Learning what a minibinder needs to hold an NAD(P)H-binding protein

The target is an NAD(P)H-binding protein from Paracoccaceae, and the sequence shown may be one domain of it. Nobody has made or tested any binder described here; the structures and the effects on binding are all computed predictions.

Target sequence: MTKQNLVIFGASGNCGQWAVKSAIAQGYNVRVLIRPGSKADFPDGVEIMHGDVVDAQTVDRAVQGQGAVLSCLGIKRKSASNPWSPVVSPVDLAEQSAKNIVAAMKRHGVERVVSISAAGVAESWSQINPVMRFLVKSSNVSVAYHDLAKMEQVYKDSGLDSLALRPVTLVDGEATGDARIVERYRLSSKINRADVGHYMVEAITRKSPYSAPAEMISAT
Starting design, a 90-residue minibinder: MSKESEEAKEAAKIGIKILEETFEALYKYLSTLSSGEALKLLEKAKEALKEEIEELKKEDSEEAKEYLEAMEPIYEIIEELIEYYRKKIQ

Here is the predicted structure of the unmutated complex.
């Protein structure tokens, strides 16, 4: 019954917690990998493993027996609300984690992964507004964008059935069900973190293979 | 005014508000840094904004005009801040 088994990396983060909630609601057996000492709390029945995504052996164990992977990983700054604050995680956290995840997926015959990227990563840079480009280039958000671009390339080169989601401006709120693919990121474009989590889980059920390696998504 | 022009004008208003709020936050953050670190951050911000201004000047759109009108004064303020911190170091 491995198709009912779903491992979620980055589950303690805002989008990750919504992905866990949505996966449970859709009847998946959810496994999460969280760092030792994390205070993240999860609903009853979630299988909790402890370890670091940059440890290849830990990721290998986490992927074993799973039907698909969700990845909600990204670098951390000292202050999440301050784009100029220092990066306090590895600057290549998403890239390194993707390499470990791909290796584990190939070893255990797991073919499908959905990951969270951002609008403006890689070739979508030309599709975002100049204010966002200024913010990215002037700050440590650029470190995140570089890392996510490398993450996307790792999944793209893997030969696995991979989809990177590039959400527009993330906001808080209940799921609306309105998330859809868009071709342009407008500053008025928003998507609830709950909708990103829901969209990730729904993507697992799509026909194999995914029709594109990445999708820019918005709810407005 | 067409629907597309109205959408571009509304997007520009939101963008300009976010730009001004972002610059205000940057300005407050500078006060927590040494003069050398503040100068380094300001020079990075100046170069990033210069690049966006130059790209916007290549566009013939009402949205681009709105962004330029907001960005050019901020660019001048950044230049003044750079001069301020250079003198403070010397």
């Amino acid at each position: 019954m491995t198709k009912q088994n779903l491992v979620i990396f980055g589950a303690s983060g805002n989008c990750g917690q919504w992905a866990v909630k949505s996966a449970i609601a859709q009847g998946y057996n959810v496994r999460v990998l969280i760092r030792p000492g994390s205070k993240a709390d999860f609903p009853d029945g979630v299988e909790i493993m402890h370890g670091d995504v940059v440890d290849a052996q830990t990721v290998d164990r986490a992927v074993q027996g799973q039907g698909a992977v969700l990845s909600c990983l990204g670098i951390k700054r000292k202050s999440a609300s301050n784009p100029w604050s220092p990066v306090v995680s590895p600057v290549d956290l998403a890239e390194q984690s993707a390499k470990n995840i791909v290796a584990a997926m190939k070893r255990h015959g797991v073919e499908r992964v959905v990951s969270i990227s951002a609008a403006g990563v890689a070739e979508s840079w030309s599709q975002i507004n100049p204010v966002m480009r200024f913010l990215v280039k002037s700050s440590n958000v650029s470190v995140a964008y570089h890392d996510l671009a490398k993450m996307e390339q790792v999944y793209k080169d893997s030969g696995l059935d991979s989809l990177a989601l590039r959400p527009v401006t993330l906001v808080d709120g209940e799921a609306t069900g309105d998330a859809r693919i868009v071709e342009r990121y407008r500053l008025s474009s928003k998507i609830n973190r709950a909708d990103v989590g829901h969209y990730m889980v729904e993507a697992i059920t799509r026909k194999s293979p995914y029709s594109a390696p990445a999708e820019m998504i918005s709810a407005t | 005014m067409s629907k597309e022009s109205e959408e571009a004008k509304e997007a520009a208003k939101i963008g300009i508000k976010i730009l001004e709020e972002t610059f205000e936050a940057l300005y407050k953050y500078l006060s927590t840094l040494s003069s050398g670190e503040a100068l380094k951050l300001l020079e990075k911000a100046k170069e990033a904004l210069k690049e966006e201004i130059e790209e916007l000047k290549k566009e013939d759109s009402e949205e681009a005009k709105e962004y330029l009108e907001a960005m050019e004064p901020i660019y001048e303020i950044i230049e003044e801040l750079i001069e301020y911190y250079r003198k403070k170091i010397q």

Problem: In terms of binding, is the A11F+L56R design an improvement or a regression over the parent, here the starting design? A11 is on the binder's helix 1 and L56 on its helix 2.

Solution: A regression, and a large one, by prediction. In the parent, L56 rests against the target's P130, while A11 only grazes L187. With both swaps in place, the model no longer finds a reliable placement for the binder, so there are no new contacts to compare. A likely reason is that arginine puts a positive charge where a greasy side chain met P130, close to the target's own positive R133. The larger F11 could also be at fault, since the two swaps are not separated. The parent stays as it was.

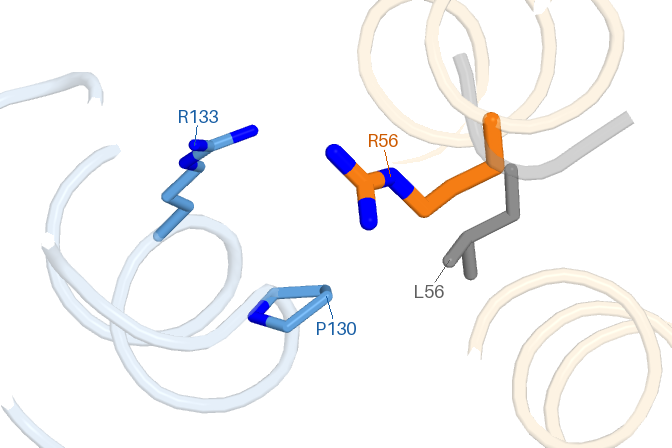
Close-up of L56R with the target's P130 and R133 in blue, the old side chain in gray and the new one in orange. The close-ups each come from a single predicted structure, whose polar contacts are dashed; some don't hold up in repeat predictions, and the text doesn't count them.

Problem: Would it be possible for you to tell me how binding shifts, if at all, with the A25P+L56R design? A25 is on helix 1, and L56 is the helix 2 position beside P130.

Solution: It is predicted to shift sharply downward. A25 lies close to the target's W84 in the parent, and L56 again supplies the contact with P130. Once more the model gives no trustworthy pose, so the lost binding can't be traced contact by contact. Proline fits poorly inside a helix, so A25P may well disturb helix 1 itself. L56R is common to this design and the previous one, which makes it a suspect, but neither design tests it alone. The parent is still the starting design.

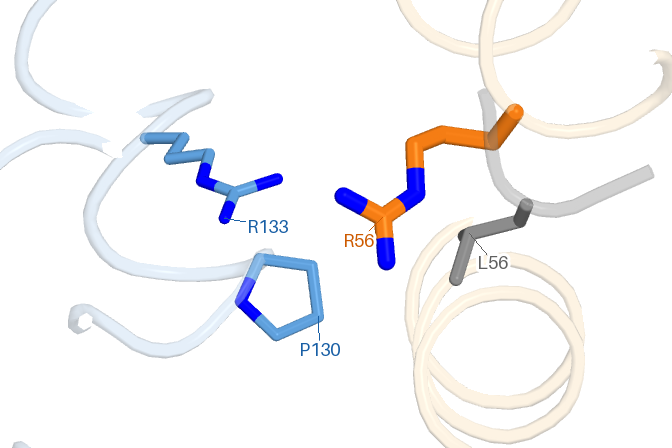
Close-up of L56R, with the target's P130 and R133 drawn.

Problem: Would the K44R swap hurt the binder's grip on the target? K44 is on helix 2, and this time nothing else changes.

Solution: No, it is predicted to improve it. K44 touches only the target's S138. R44 keeps that contact and adds S139, and its side chain hydrogen-bonds to the backbone of K137 and S139 and to S142. Both residues are positively charged, so the gain probably comes from arginine's greater capacity for hydrogen bonds, which suits this polar stretch of the target. As the only swap, K44R earns the credit. It is carried forward, and the parent now has R44.

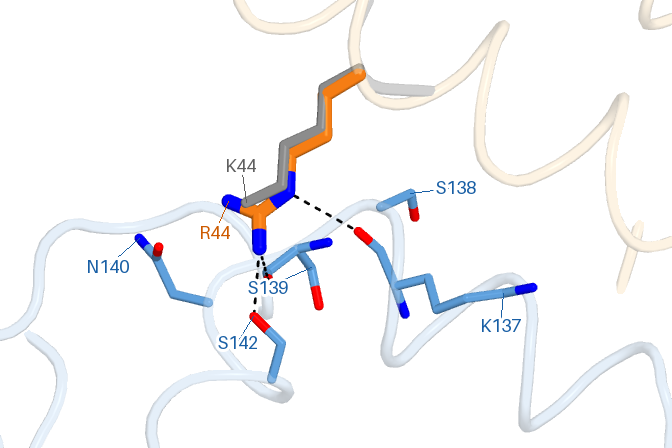
Close-up of K44R, with the target's K137, S138, S139, N140 and S142 drawn.

Problem: Could I trouble you to assess whether G15A+T22A turns this binder into a better or a worse binder? Both positions are on helix 1.

Solution: A better binder, according to the prediction. The direct contacts hardly change: residue 15 still sits only loosely near the target's V131 and L187, and residue 22 still lies against W84. The differences appear in neighbouring binder residues. I14 now touches S188, Y29 reaches P86, and the backbone of A25 hydrogen-bonds to N82. Alanine favours a helix more than glycine or threonine does, so a steadier helix 1 may explain these gains. The swaps share the credit, as neither is tried alone. Both join R44 in the parent.

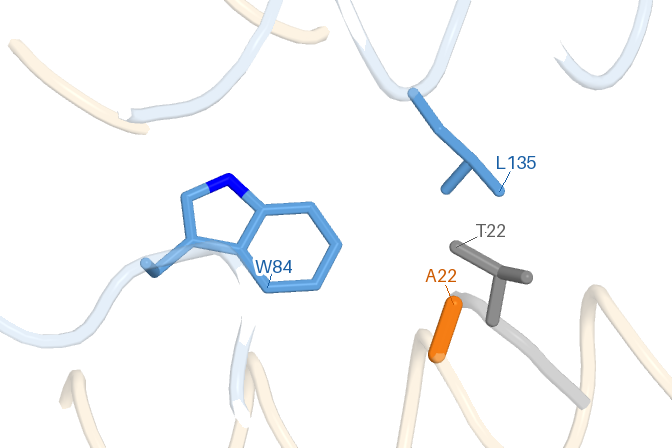
Close-up of T22A, with the target's W84 and L135 drawn.

Problem: Characterise the effect of I16T+I74F on binding to the target. I16 is on helix 1 and I74 on helix 3.

Solution: Favourable: binding is predicted to improve. Neither position has a lasting contact with the target, before or after the swaps. The one gain listed at the interface is elsewhere, where the binder's F23 comes to rest against the target's F134. That contact alone doesn't explain the result. The swaps may act through the binder's own packing, but this is a guess, and their separate effects are unknown. Both are carried forward, so the parent now combines K44R, G15A, T22A, I16T and I74F.

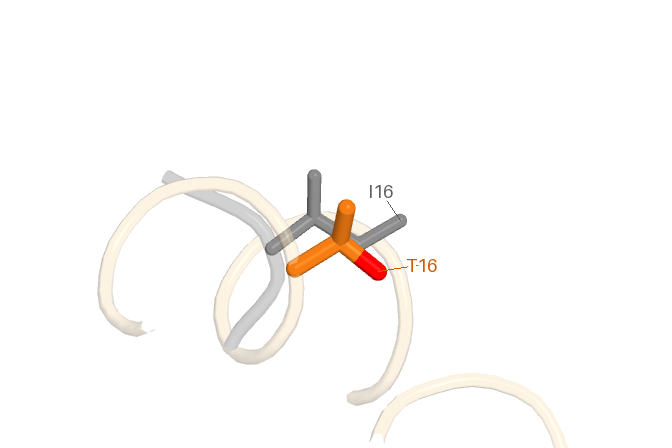
Close-up of I16T, where no target residue is close enough to be drawn.

Problem: In terms of binding, is the E52D+M71V design an improvement or a regression over the parent? E52 is on helix 2 and M71 on helix 3.

Solution: A large regression, by prediction. E52 is a busy residue in the parent: it forms salt bridges with the target's R133 and K137 and also lies against P130, F134 and K137. D52 keeps the K137 salt bridge and a contact with P130, and its side chain hydrogen-bonds to the backbone of F134, but the link to R133 is gone. M71 touches P130 and V131, whereas V71 holds neither. I18 picks up V131, while A48 loses F134. Both new side chains are shorter, which probably explains the lost reach, though the blame can't be divided. The parent is unchanged.

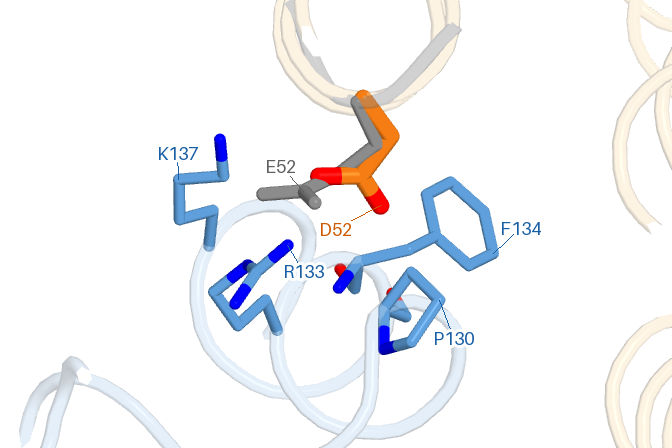
Close-up of E52D, with the target's P130, R133, F134 and K137 drawn.

Problem: Would it be possible for you to tell me how binding shifts, if at all, with the A25N+E62L design? A25 is on helix 1 and E62 on helix 3.

Solution: It isn't predicted to shift noticeably. N25 keeps what A25 had, namely a backbone hydrogen bond to the target's N82 and contact with N82 and W84. Its polar side chain adds a hydrogen bond to the backbone of S81. Residue 62 has no steady contact with the target either way. The extra bond brings no visible gain, and the contacts don't say why. The parent keeps A25 and E62.

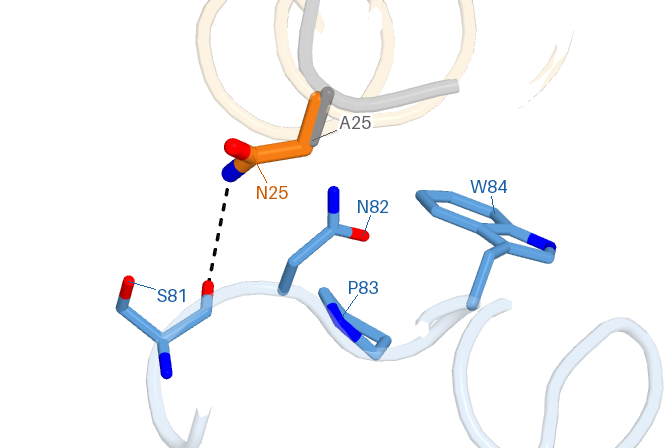
Close-up of A25N, with the target's S81, N82, P83 and W84 drawn.

Problem: Would the A25N+L41R design have a weaker grip on the target? L41 is on helix 2, and A25 on helix 1.

Solution: No, binding is predicted to hold steady. That is surprising from the contacts, because L41 lies against the target's W84 in the parent, while R41 does no more than skim N140. N25 keeps its backbone bond to N82 but loses W84, and this time its side chain makes no bond to S81. A22 exchanges its contact with W84 for a backbone hydrogen bond to the same residue. Perhaps that bond makes up for some of the loss, but the contacts don't settle it. The parent goes on unchanged.

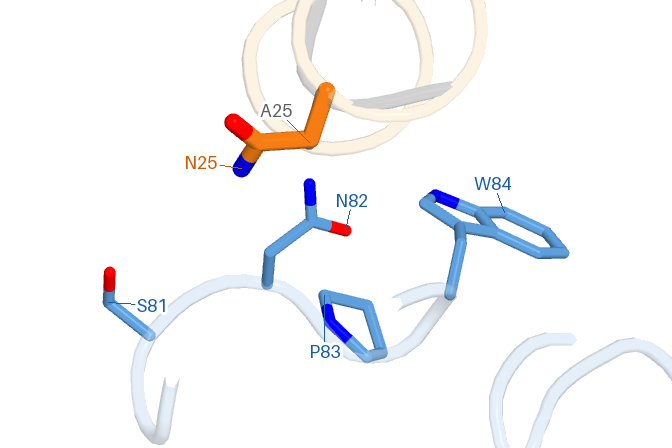
Close-up of A25N in the design with L41R, with the target's S81, N82, P83 and W84 drawn.

Problem: Could I trouble you to assess whether A25N+A45V turns this binder into a better or a worse binder? A45 is on helix 2, beside R44.

Solution: Neither; it is predicted to stay comparable. N25 again keeps its contacts with N82 and W84 and gains the side-chain bond to the backbone of S81. A45 is only loosely near the target's F134 and S138, and V45, being larger and greasier, makes firm contact with both. Fuller contact at two positions still gives no predicted advantage, and the reason isn't visible at the interface. Neither swap is kept.

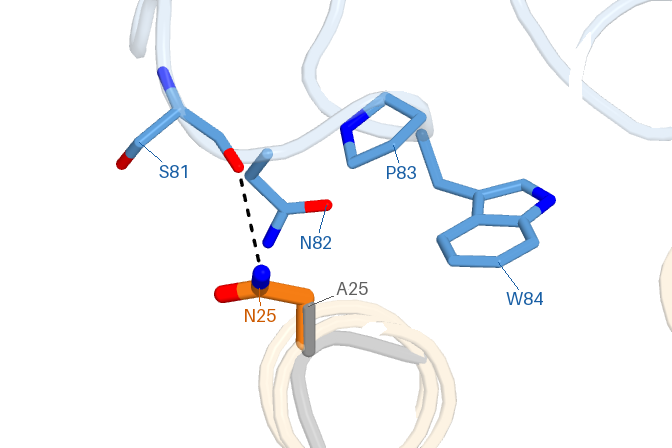
Close-up of A25N in the design with A45V, with the target's S81, N82, P83 and W84 drawn.

Problem: Characterise the effect of A25N on binding to the target, with no other swap beside it.

Solution: Neutral: binding is predicted to be about the same. The contacts are the familiar ones: the backbone bond to N82, the touch on N82 and W84, and the added side-chain bond to the backbone of S81. Because the swap is alone here, this is the clearest view of position 25. Asparagine is tolerated, and its extra hydrogen bond seems to be worth little, perhaps because a polar side chain gives up contacts with water to form it. The parent keeps A25.

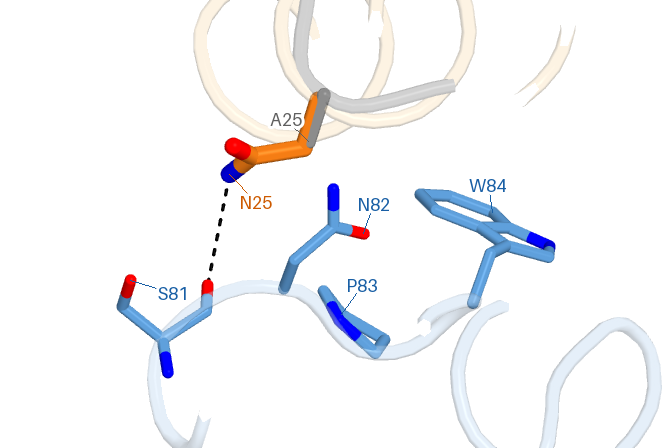
Close-up of A25N as a single swap, with the target's S81, N82, P83 and W84 drawn.

Problem: In terms of binding, is the A22R+R44K design an improvement or a regression over the parent? A22 is on helix 1, and R44K restores the starting lysine on helix 2.

Solution: Neither; it is predicted to perform on par. R22 is much longer than A22 and touches the target's P83 and L135 as well as W84. K44, on the other hand, loses the hydrogen bonds of R44 and stays only loosely near K137, S138, S139 and S142. A25 also loses W84. The gains at 22 may offset the losses at 44, but the pair doesn't prove it. The parent keeps A22 and R44.

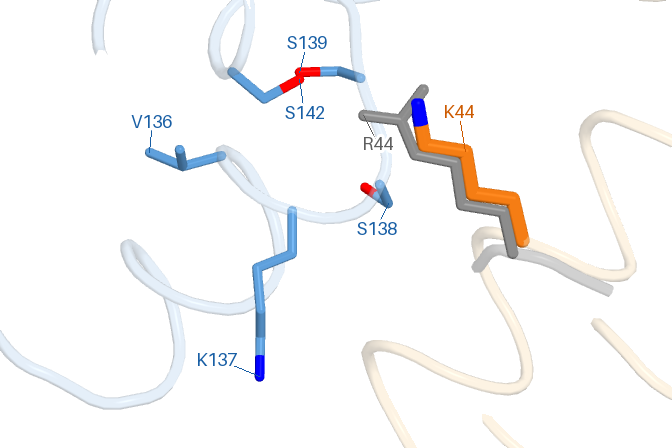
Close-up of R44K, with the target's V136, K137, S138, S139 and S142 drawn.

Problem: Would it be possible for you to tell me how binding shifts, if at all, with the L26W+E52D design? L26 is on helix 1 and E52 on helix 2.

Solution: It is predicted to shift sharply downward. W26 still lies against the target's W84, as L26 does. D52 loses both salt bridges, to R133 and K137, and keeps only a side-chain hydrogen bond to the backbone of F134. E55 forms a new salt bridge with R133 and A45 gains F134, but A25 loses its bond to N82 and its contacts with N82 and W84. Aspartate's shorter reach probably matters, as it may in the earlier design with E52D, but the bulky W26 could contribute too. The parent stands.

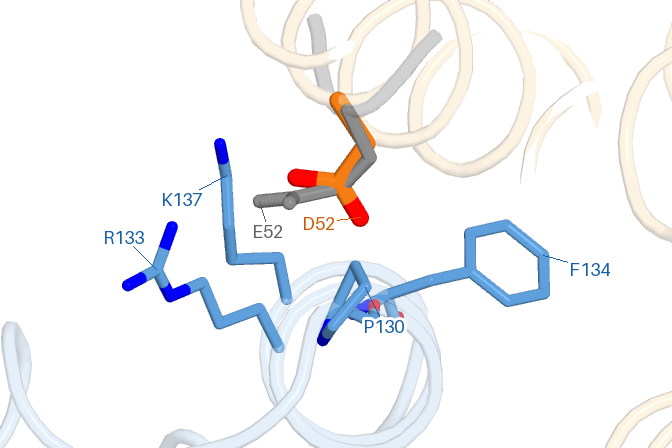
Close-up of E52D in the design with L26W, with the target's P130, R133, F134 and K137 drawn.

Problem: Would the L49M+Y67Q design have a weaker grip on the target? L49 is on helix 2 and Y67 on helix 3.

Solution: No, binding is predicted to hold about steady. M49 keeps L49's contact with the target's F134, as one greasy side chain replaces another. Y67 touches P130, V131 and L187, whereas Q67, which has no aromatic ring, stays only loosely near V131 and L187. I78 gains a contact with F134, which may compensate in part. The parent keeps L49 and Y67.

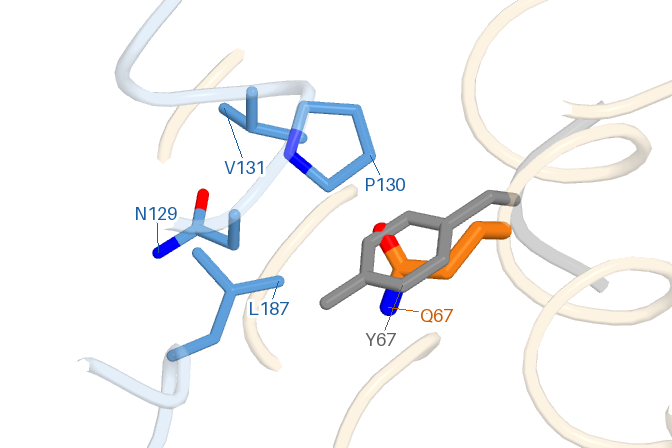
Close-up of Y67Q, with the target's N129, P130, V131 and L187 drawn.

Problem: Could I trouble you to assess whether A15V+A22I turns this binder into a better or a worse binder? Both swaps are on helix 1.

Solution: Neither; it is predicted to stay comparable. V15 makes firm contact with the target's L187, which A15 only approaches, and I22 still lies against W84. Nearby, I14 loses L187, L19 loses F134 and A25 loses N82. The added bulk may push some neighbours out of place, so that gains and losses roughly cancel. The parent keeps both alanines.

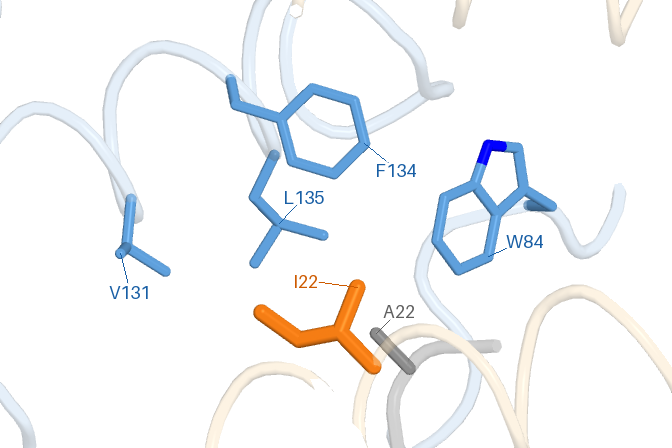
Close-up of A22I, with the target's W84, V131, F134 and L135 drawn.

Problem: Characterise the effect of R44H+A45V on binding to the target. The two positions are adjacent on helix 2.

Solution: Neutral: binding is predicted to be much the same. The side chain of H44 still bonds to the backbone of K137 and touches S138, but the bonds to S139 and S142 are gone. V45 again makes firm contact with F134 and S138. That greasy contact may offset the lost hydrogen bonds, though the swaps aren't separated. Neither is carried forward.

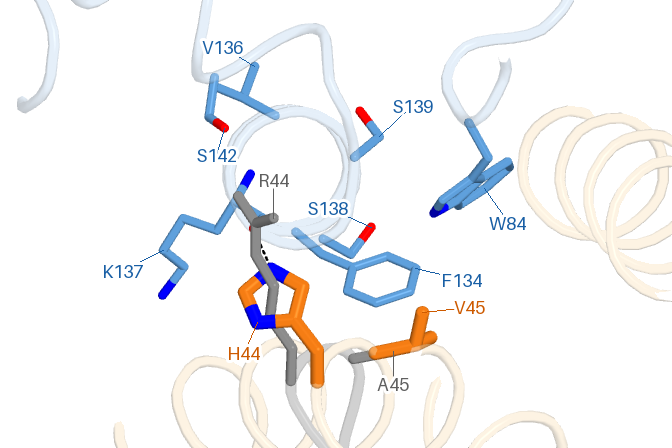
Close-up of R44H and A45V, with the target's W84, F134, V136, K137, S138, S139 and S142 drawn.

The best design overall is therefore the parent with K44R, G15A, T22A, I16T and I74F, predicted to bind far better than the starting design.

Final design: MSKESEEAKEAAKIATKILEEAFEALYKYLSTLSSGEALKLLERAKEALKEEIEELKKEDSEEAKEYLEAMEPFYEIIEELIEYYRKKIQ

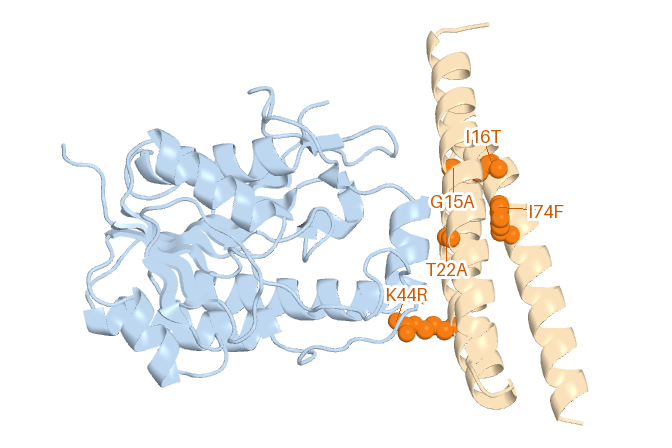
The whole final complex, with the target in pale blue, the binder in pale orange and the side chains that differ from the start as orange spheres.

What does this target want from a binder? The predictions favor a long acidic side chain at 52, where glutamate bridges R133 and K137; both designs with aspartate there fall far behind, though each carries a second swap. They favor a greasy residue at 56 against P130, and advise against arginine there, with the same caution about partners. At 44, arginine suits the polar stretch from K137 to S142 and beats lysine when tested alone, although lysine or histidine holds level when paired with another swap.

Around W84, the predictions favor small or greasy side chains on helix 1, with alanine at 22 and leucine at 26. Position 22 also accepts arginine or isoleucine in pairs, and 25 accepts asparagine, but proline at 25 is best avoided inside the helix. Positions 41, 45, 49 and 67 tolerate the paired swaps tried. The wider lesson is that an added contact is no guarantee of better predicted binding, and that swaps away from the interface, such as I16T+I74F, can still matter.